# An antibody Fv against a HicA family toxin

Let's begin with a tryptophan. It sits on a strand of our target, a HicA family toxin from a type II toxin-antitoxin system, and the antibody's light chain gathers around it.

The target: MRTRPATPAEVDSWLTVLQQRGHLHHAQSGPDNTWTVQRERHSRPWTLHHPVLAMDWIEELVREIQQENPETRR

The starting Fv: VH: EVTLKESGPALVKPTQTLTLTCTFSGFSLSTSRVAVGWIRQPPGKALEWLANIRYSDDKLYNPSLKNRLTISKDTSKNQVVLTMTNMDPVDTATYYCARAVLGRFNVWGQGTMVTVSS VL: DIQMTQSPSSLSASVGDRVTITCLASEDVVTFLAWYQQKPGKAPKLLIYATDKLQSGVPSRFSGSGSGTDYTLTISSLQPEDFATYYCQQASDIPYTFGGGTKVEIK

Predicted starting complex, target first:
Amino acid sequence: MRTRPATPAEVDSWLTVLQQRGHLHHAQSGPDNTWTVQRERHSRPWTLHHPVLAMDWIEELVREIQQENPETRR
Amino acid sequence: EVTLKESGPALVKPTQTLTLTCTFSGFSLSTSRVAVGWIRQPPGKALEWLANIRYSDDKLYNPSLKNRLTISKDTSKNQVVLTMTNMDPVDTATYYCARAVLGRFNVWGQGTMVTVSS
Amino acid sequence: DIQMTQSPSSLSASVGDRVTITCLASEDVVTFLAWYQQKPGKAPKLLIYATDKLQSGVPSRFSGSGSGTDYTLTISSLQPEDFATYYCQQASDIPYTFGGGTKVEIK
Repeated sequence: MRTRPATPAEVDSWLTVLQQRGHLHHAQSGPDNTWTVQRERHSRPWTLHHPVLAMDWIEELVREIQQENPETRR
Repeated sequence: EVTLKESGPALVKPTQTLTLTCTFSGFSLSTSRVAVGWIRQPPGKALEWLANIRYSDDKLYNPSLKNRLTISKDTSKNQVVLTMTNMDPVDTATYYCARAVLGRFNVWGQGTMVTVSS
Repeated sequence: DIQMTQSPSSLSASVGDRVTITCLASEDVVTFLAWYQQKPGKAPKLLIYATDKLQSGVPSRFSGSGSGTDYTLTISSLQPEDFATYYCQQASDIPYTFGGGTKVEIK
């Protein structure tokens, strides 16, 4: 488990991996520690305005992916 | 069973610092990917979010109160502490701690009433 | 800050009635919307999160819907234990903000 505050670089890395693996339709970093994400092509875009909010959401998304496909849990 | 309980003074004078402790059981911030947050409710009024602290020690504060709030945790004691400086009569409220996931509060303490009286 | 406007502020209803409460956000909250029930002298209780997901242990007569800025809590058949105040809360951005509440009273 993480023991220090989230960084923008960590958020960028996670969003890149999640997008590459097909779990996000779109992710893009913006100015002032913001990220715009879309879960699916028709999802409304969501702008995360804080690295902690972004990591919180990423961790929940990863948990959901693991519940949908237990064989991918590592 | 998950429970949380707030403790602290019932009466605070204006300008003093309020210290509230949330003691919880049934989960741990060392083994669970959750947060603990603080929410207050003035008598007869709506709820106001104050702050969250995550298992990772990430902290989020209500921006309107950021300069007055400090949140911390002691994972070994299952405690979260909130301090709020420069108390004013408008800060009179019931203060709740709650377990949080993605900004939703799924288990609440019973609350503690804090009166700020000049 | 995202303002949450609930309507009505209060309503009177009989046991068995269908009750609908609305919540309007000043900005798109992207389905990150929760509903809480609060009885006098008690802490709030989470009913629904992510617009339409029922919290464990909550009766199925509670349902939620909505998108964007417009969200609704529905109680399909009001029971005696449902007389309470209901709050919506957005979890899309900080500060997390609550609606002003809807008090549901016995007619």

Every structure and outcome here is computed rather than measured, so treat them as plausible but untested predictions. Numbering is sequential along each chain. H: and L: mark the antibody's heavy and light chains, and target residues have no prefix.

Our tryptophan is W46, flanked by L:V30 and L:F32. CDR-L3 meets H49 and L53, while the heavy chain covers the target's N-terminus and an acidic helix face bearing D56, E59 and E60. Each mutant is built on, and compared with, the best design so far, which we'll call the template.

## The W46 strand and the acidic helix

The L:V30L mutant shows greatly reduced predicted binding. Valine in this CDR-L1 position rests against W46. Leucine is only one carbon larger, but the mutant cannot be placed reliably on the target, so we have no contacts to explain the loss.

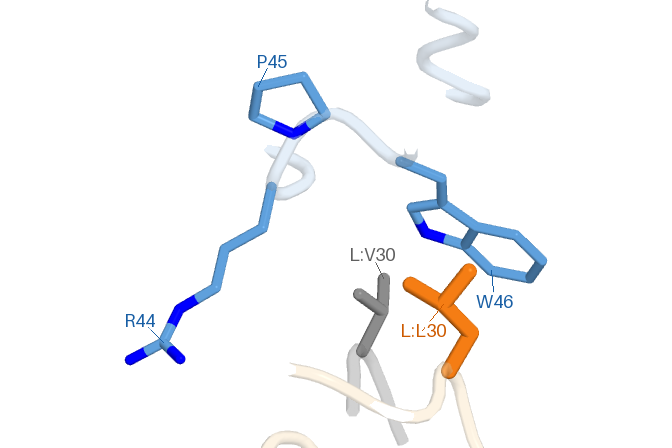
L:V30L beside target R44, P45 and W46, with the old side chain gray, the new one orange and the target blue. Throughout, dashed lines are the polar contacts of just the one model drawn; the discussion ignores those that don't recur across predictions.

It seems from the prediction that H:L102A binds far more strongly than the template. In CDR-H3, leucine lies against D56 and E60. Alanine touches only D56, and H:R104 gains a salt bridge to E60, although H:R54 loses some packing with D56. Trimming a greasy side chain probably opens this charged surface to a better partner. We carry H:L102A forward.

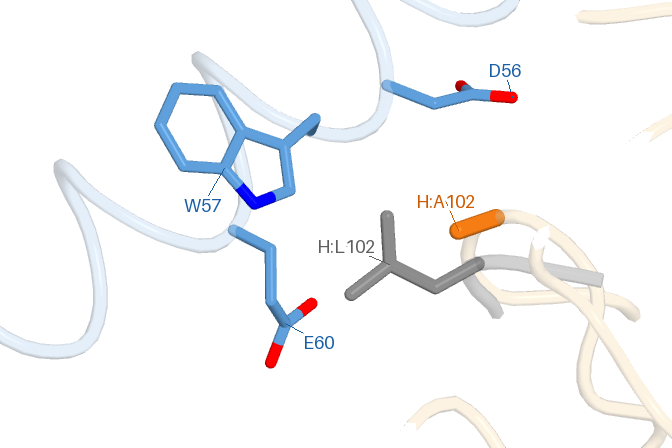
H:L102A with target D56, W57 and E60.

L:V30R versus the template in predicted binding: advantage to the template. Arginine keeps valine's contact with W46 and adds hydrogen bonds to the backbone of R44 and P45. Those gains don't explain a loss, though ordering a long, charged side chain may cost more than they return.

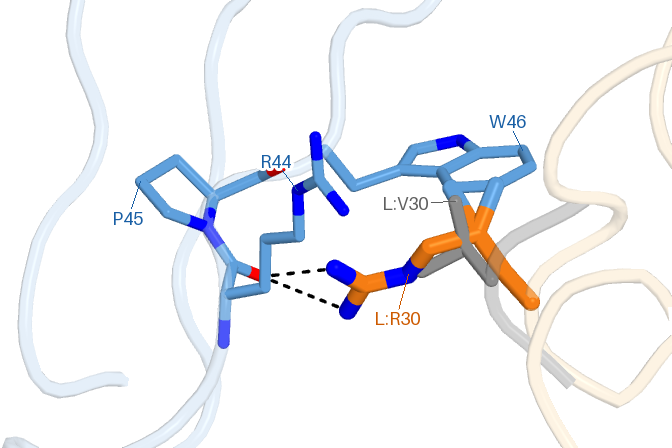
L:V30R with target R44, P45 and W46.

The L:V30Q mutant shows improved predicted binding. Glutamine still leans on W46, but also reaches T47 and hydrogen-bonds to its backbone. A neutral amide appears well matched to the polar backbone of this strand. L:V30Q joins the template.

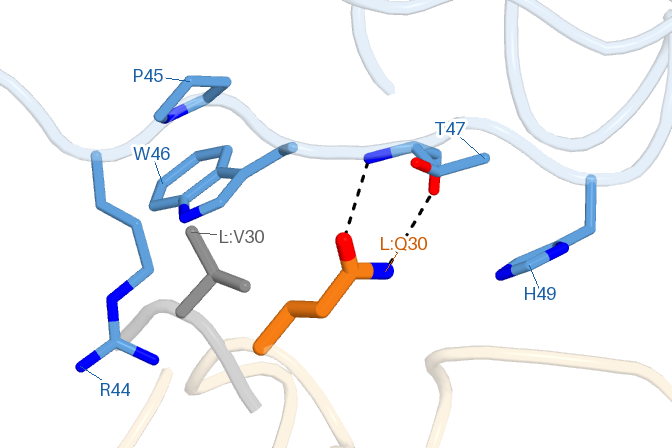
L:V30Q among target R44, P45, W46, T47 and H49.

## Along the helix face

It seems that H:V101I binds about as strongly as the template in the model. Valine and isoleucine both just graze E60 and R63 from CDR-H3, so the extra carbon probably has little to work with. We keep valine.

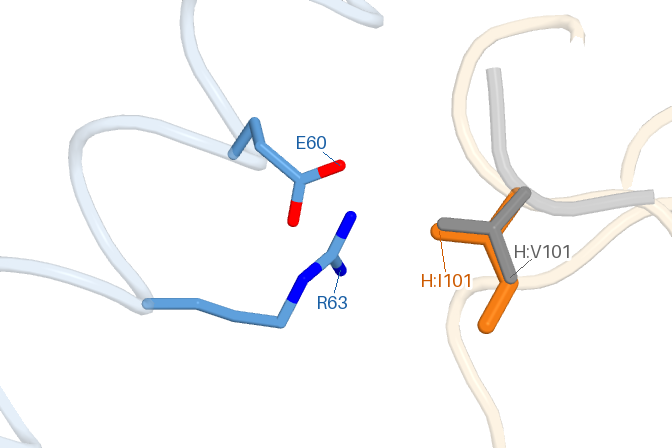
H:V101I near target E60 and R63.

H:R104K versus the template in predicted binding: a tie. Lysine preserves the salt bridge to E60, and elsewhere H:R33 gains one to E59. Either positive side chain apparently serves at this CDR-H3 position, and arginine stays.

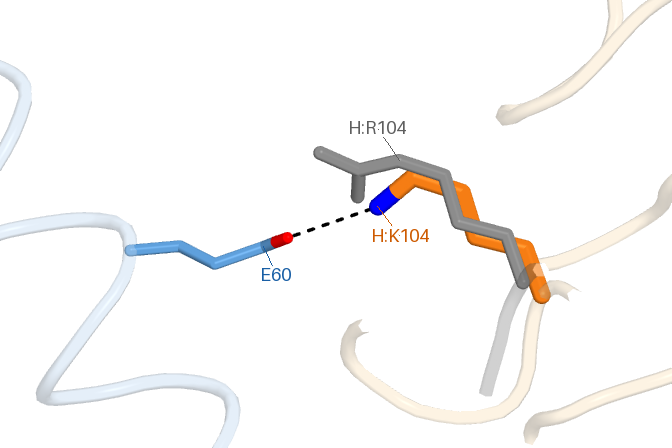
H:R104K opposite target E60.

The H:Y55F mutant shows essentially unchanged predicted binding. Removing this CDR-H2 hydroxyl removes a hydrogen bond to E59, while the ring still lies against M1 and E59. That suggests the bond adds little, perhaps because water can replace it. The template keeps tyrosine.

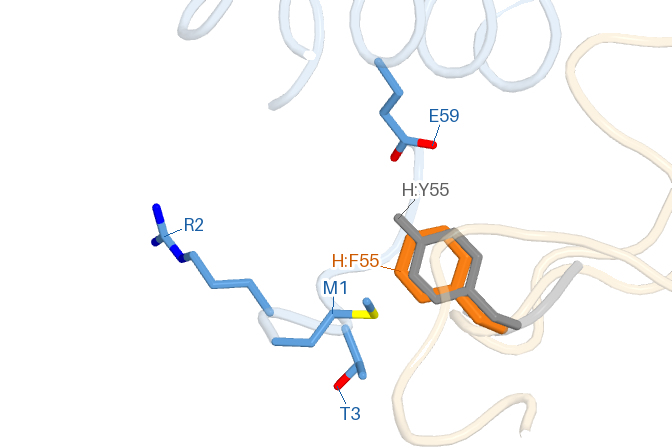
H:Y55F with target M1, R2, T3 and E59.

H:R54Y seems, by prediction, to bind about as strongly as the template. This CDR-H2 arginine forms salt bridges with D56 and E59, whereas tyrosine settles against V52 and D56 and hydrogen-bonds to D56. Nearby, H:S56 picks up R2 and H:A102 picks up E60, while H:D58 loses its packing against A6. The new contacts may offset the lost charge pairing. We stay with arginine.

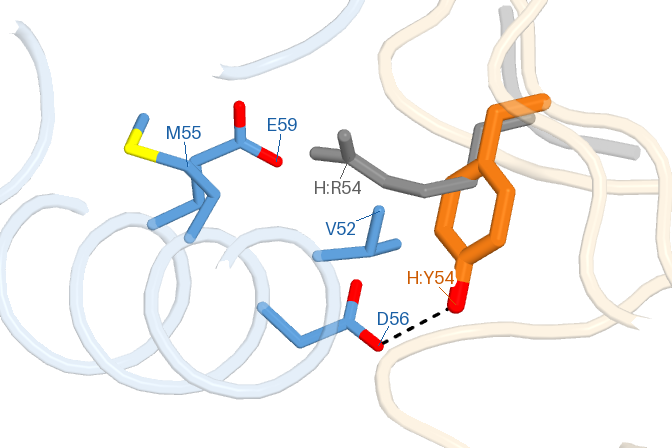
H:R54Y with target V52, M55, D56 and E59.

## From H49 and L53 out to the flanks

L:D93K with L:Y96F versus the template in predicted binding: advantage to the double mutant. Both CDR-L3 positions keep their partners, H49 for L:K93 and L53 for L:F96, and H:R33 gains a salt bridge to E59. Lysine may suit a site with an acidic helix, and phenylalanine a hydrophobic neighbor, but we can't credit either mutation separately. Both enter the template.

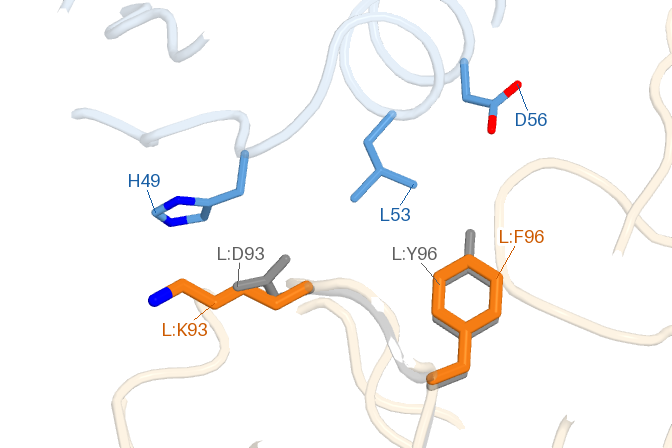
L:D93K and L:Y96F with target H49, L53 and D56.

The H:T31N mutant shows much the same predicted binding. Threonine and asparagine alike only brush M1 from CDR-H1, as you might expect at the rim of an interface. Threonine stays.

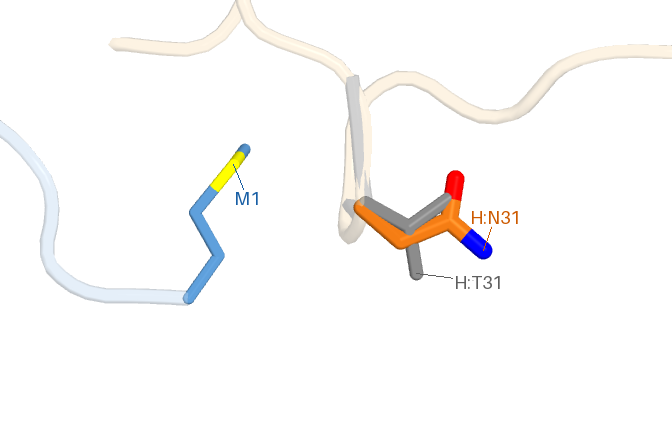
H:T31N near target M1.

It seems that H:A102S binds about as strongly as the template in the model. Alanine's contact with D56 gives way to a hydrogen bond from serine to E60, apparently an even trade. Taken with leucine, this suggests that small size matters more here than polarity. We keep alanine.

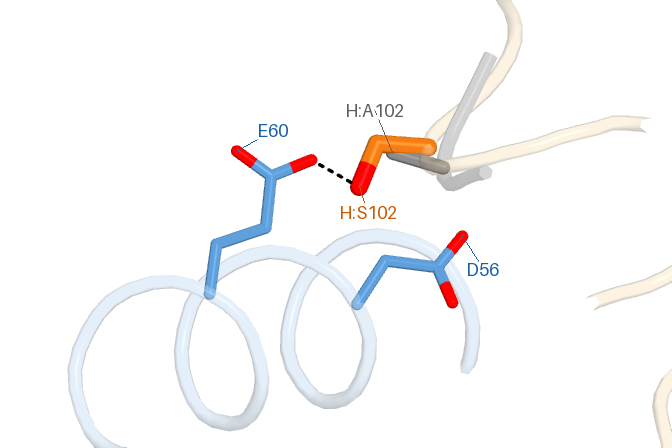
H:A102S with target D56 and E60.

L:F32Y versus the template in computed binding: advantage to the template. This CDR-L1 phenylalanine touches both W46 and W57, but tyrosine retains only W46. The hydroxyl may fit poorly in this aromatic niche, drawing the ring away from W57.

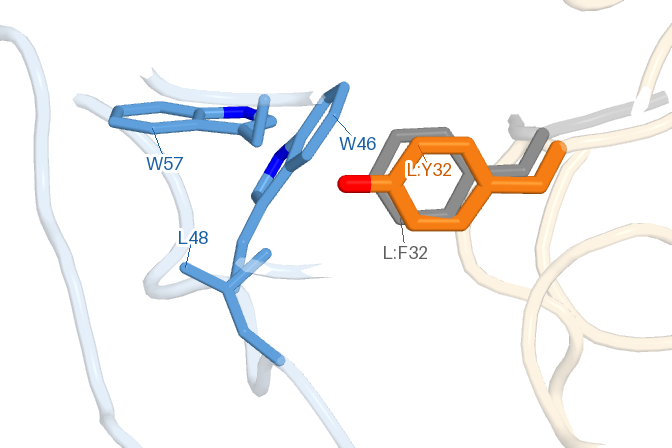
L:F32Y with target W46, L48 and W57.

The L:I94L mutant shows about the same predicted binding. Leucine holds this CDR-L3 position's contact with L53 and adds H50, just as H:L60 lets go of H50. One chain seems simply to take over from the other. Isoleucine remains.

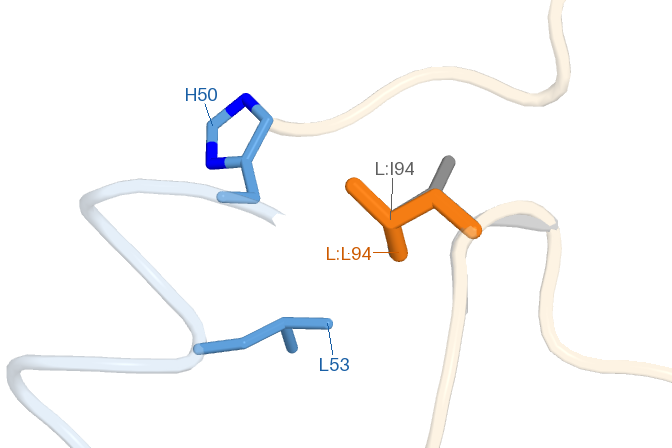
L:I94L with target H50 and L53.

## The N-terminal loop and the strand backbone

It seems from the prediction that H:S56E binds less strongly than the template. In CDR-H2, serine hardly reaches T3 and R4. Glutamate lies along R2, T3 and R4, and H:D58 gains a salt bridge to R2. But the new negative charge sits close to E59, which loses its salt bridge with H:R33 and its hydrogen bond and packing with H:Y55. Repulsion probably outweighs the added contact.

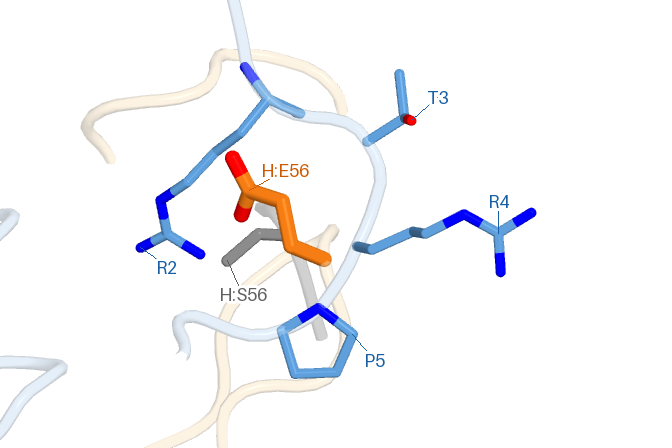
H:S56E with target R2, T3, R4 and P5.

L:Q30L versus the template in predicted binding: a large advantage to the template. Leucine touches W46 and T47, as glutamine does, but cannot hydrogen-bond to the T47 backbone. That is unlikely to be the whole story, since leucine also falls far behind valine, which lacks the bond too. Its branched, nonpolar tip may sit badly against the strand.

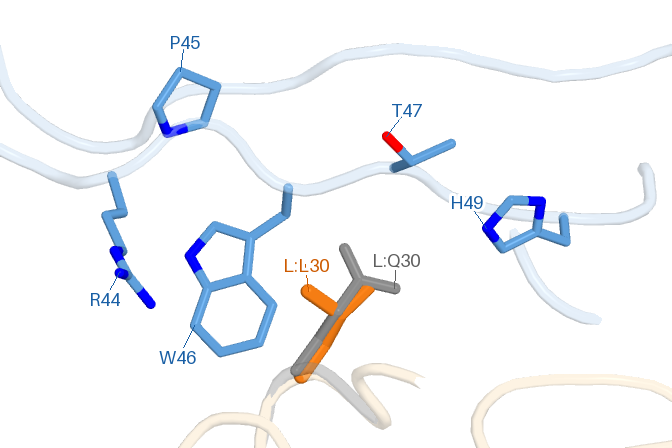
L:Q30L among target R44, P45, W46, T47 and H49.

The H:D58F mutant shows reduced predicted binding. At this CDR-H2 position both side chains contact P5, A6 and V52, but only aspartate hydrogen-bonds to the A6 backbone. A bulky ring probably leaves that backbone group without a good partner.

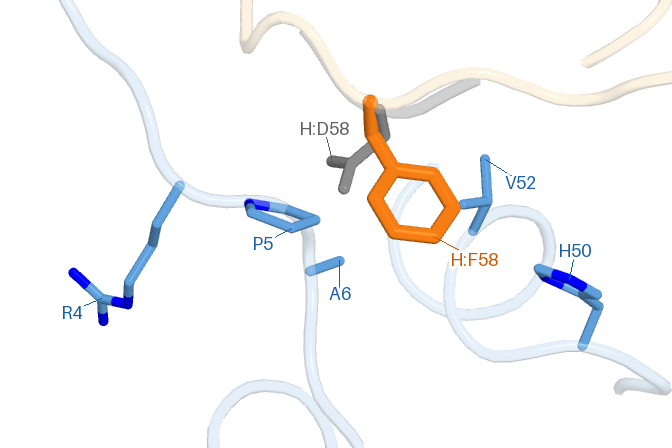
H:D58F among target R4, P5, A6, H50 and V52.

H:R54I with L:K93F seems, in the model, to bind less strongly than the template. Isoleucine keeps V52 but gives up the salt bridges to D56 and E59, while phenylalanine touches H49 as lysine does. H:Y55 and H:S56 gain hydrogen bonds to R2, but H:R33 loses its bridge to E59, H:D58 its packing with A6, and H:A102 its contact with D56. Lost positive charge may contribute, yet tyrosine replaces H:R54 at no evident cost, and we can't separate these mutations. Neither is kept.

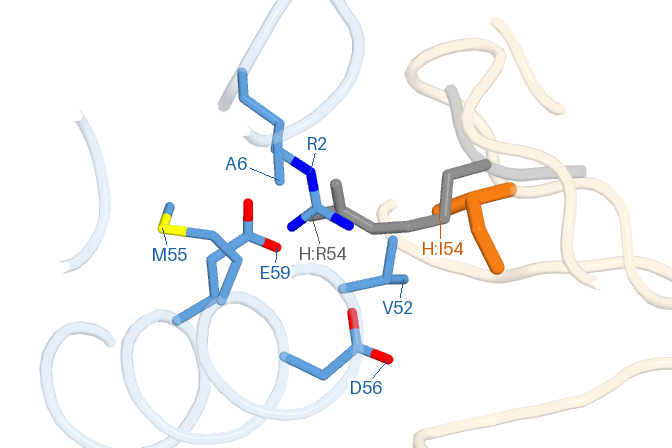
H:R54I among target R2, A6, V52, M55, D56 and E59.

## The whole interface

The best design of the series carries H:L102A, L:V30Q, L:D93K and L:Y96F. It is predicted to bind far better than the start, and its interface is modelled with confidence.

Its sequence: VH: EVTLKESGPALVKPTQTLTLTCTFSGFSLSTSRVAVGWIRQPPGKALEWLANIRYSDDKLYNPSLKNRLTISKDTSKNQVVLTMTNMDPVDTATYYCARAVAGRFNVWGQGTMVTVSS VL: DIQMTQSPSSLSASVGDRVTITCLASEDVQTFLAWYQQKPGKAPKLLIYATDKLQSGVPSRFSGSGSGTDYTLTISSLQPEDFATYYCQQASKIPFTFGGGTKVEIK

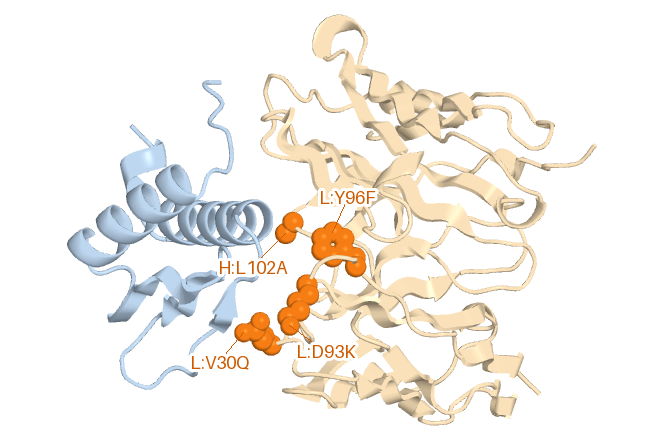
The final complex, with the target pale blue, the binder pale orange and the side chains that differ from the start as orange spheres.

So what does this target want? Around W46, the predictions favor a neutral amide at L:30 that reaches the T47 backbone, and phenylalanine at L:32 spanning W46 and W57. In the middle, they favor L:K93 and L:F96 as a pair, against H49 and L53, with isoleucine or leucine at L:94.

On the acidic helix, they favor a small residue at H:102, with arginine or lysine at H:104 to meet E60. H:54 can engage D56 through arginine or tyrosine, and either tyrosine or phenylalanine at H:55 covers M1 and E59. At the N-terminal loop, they favor aspartate at H:58, bonded to the A6 backbone.

They argue against leucine or arginine at L:30, tyrosine at L:32, leucine at H:102, glutamate at H:56 and phenylalanine at H:58. The predicted preference, then, is for nonpolar side chains against the hydrophobic patches, well-fitted polar partners for the backbone, and room for positive charge to reach the acidic helix.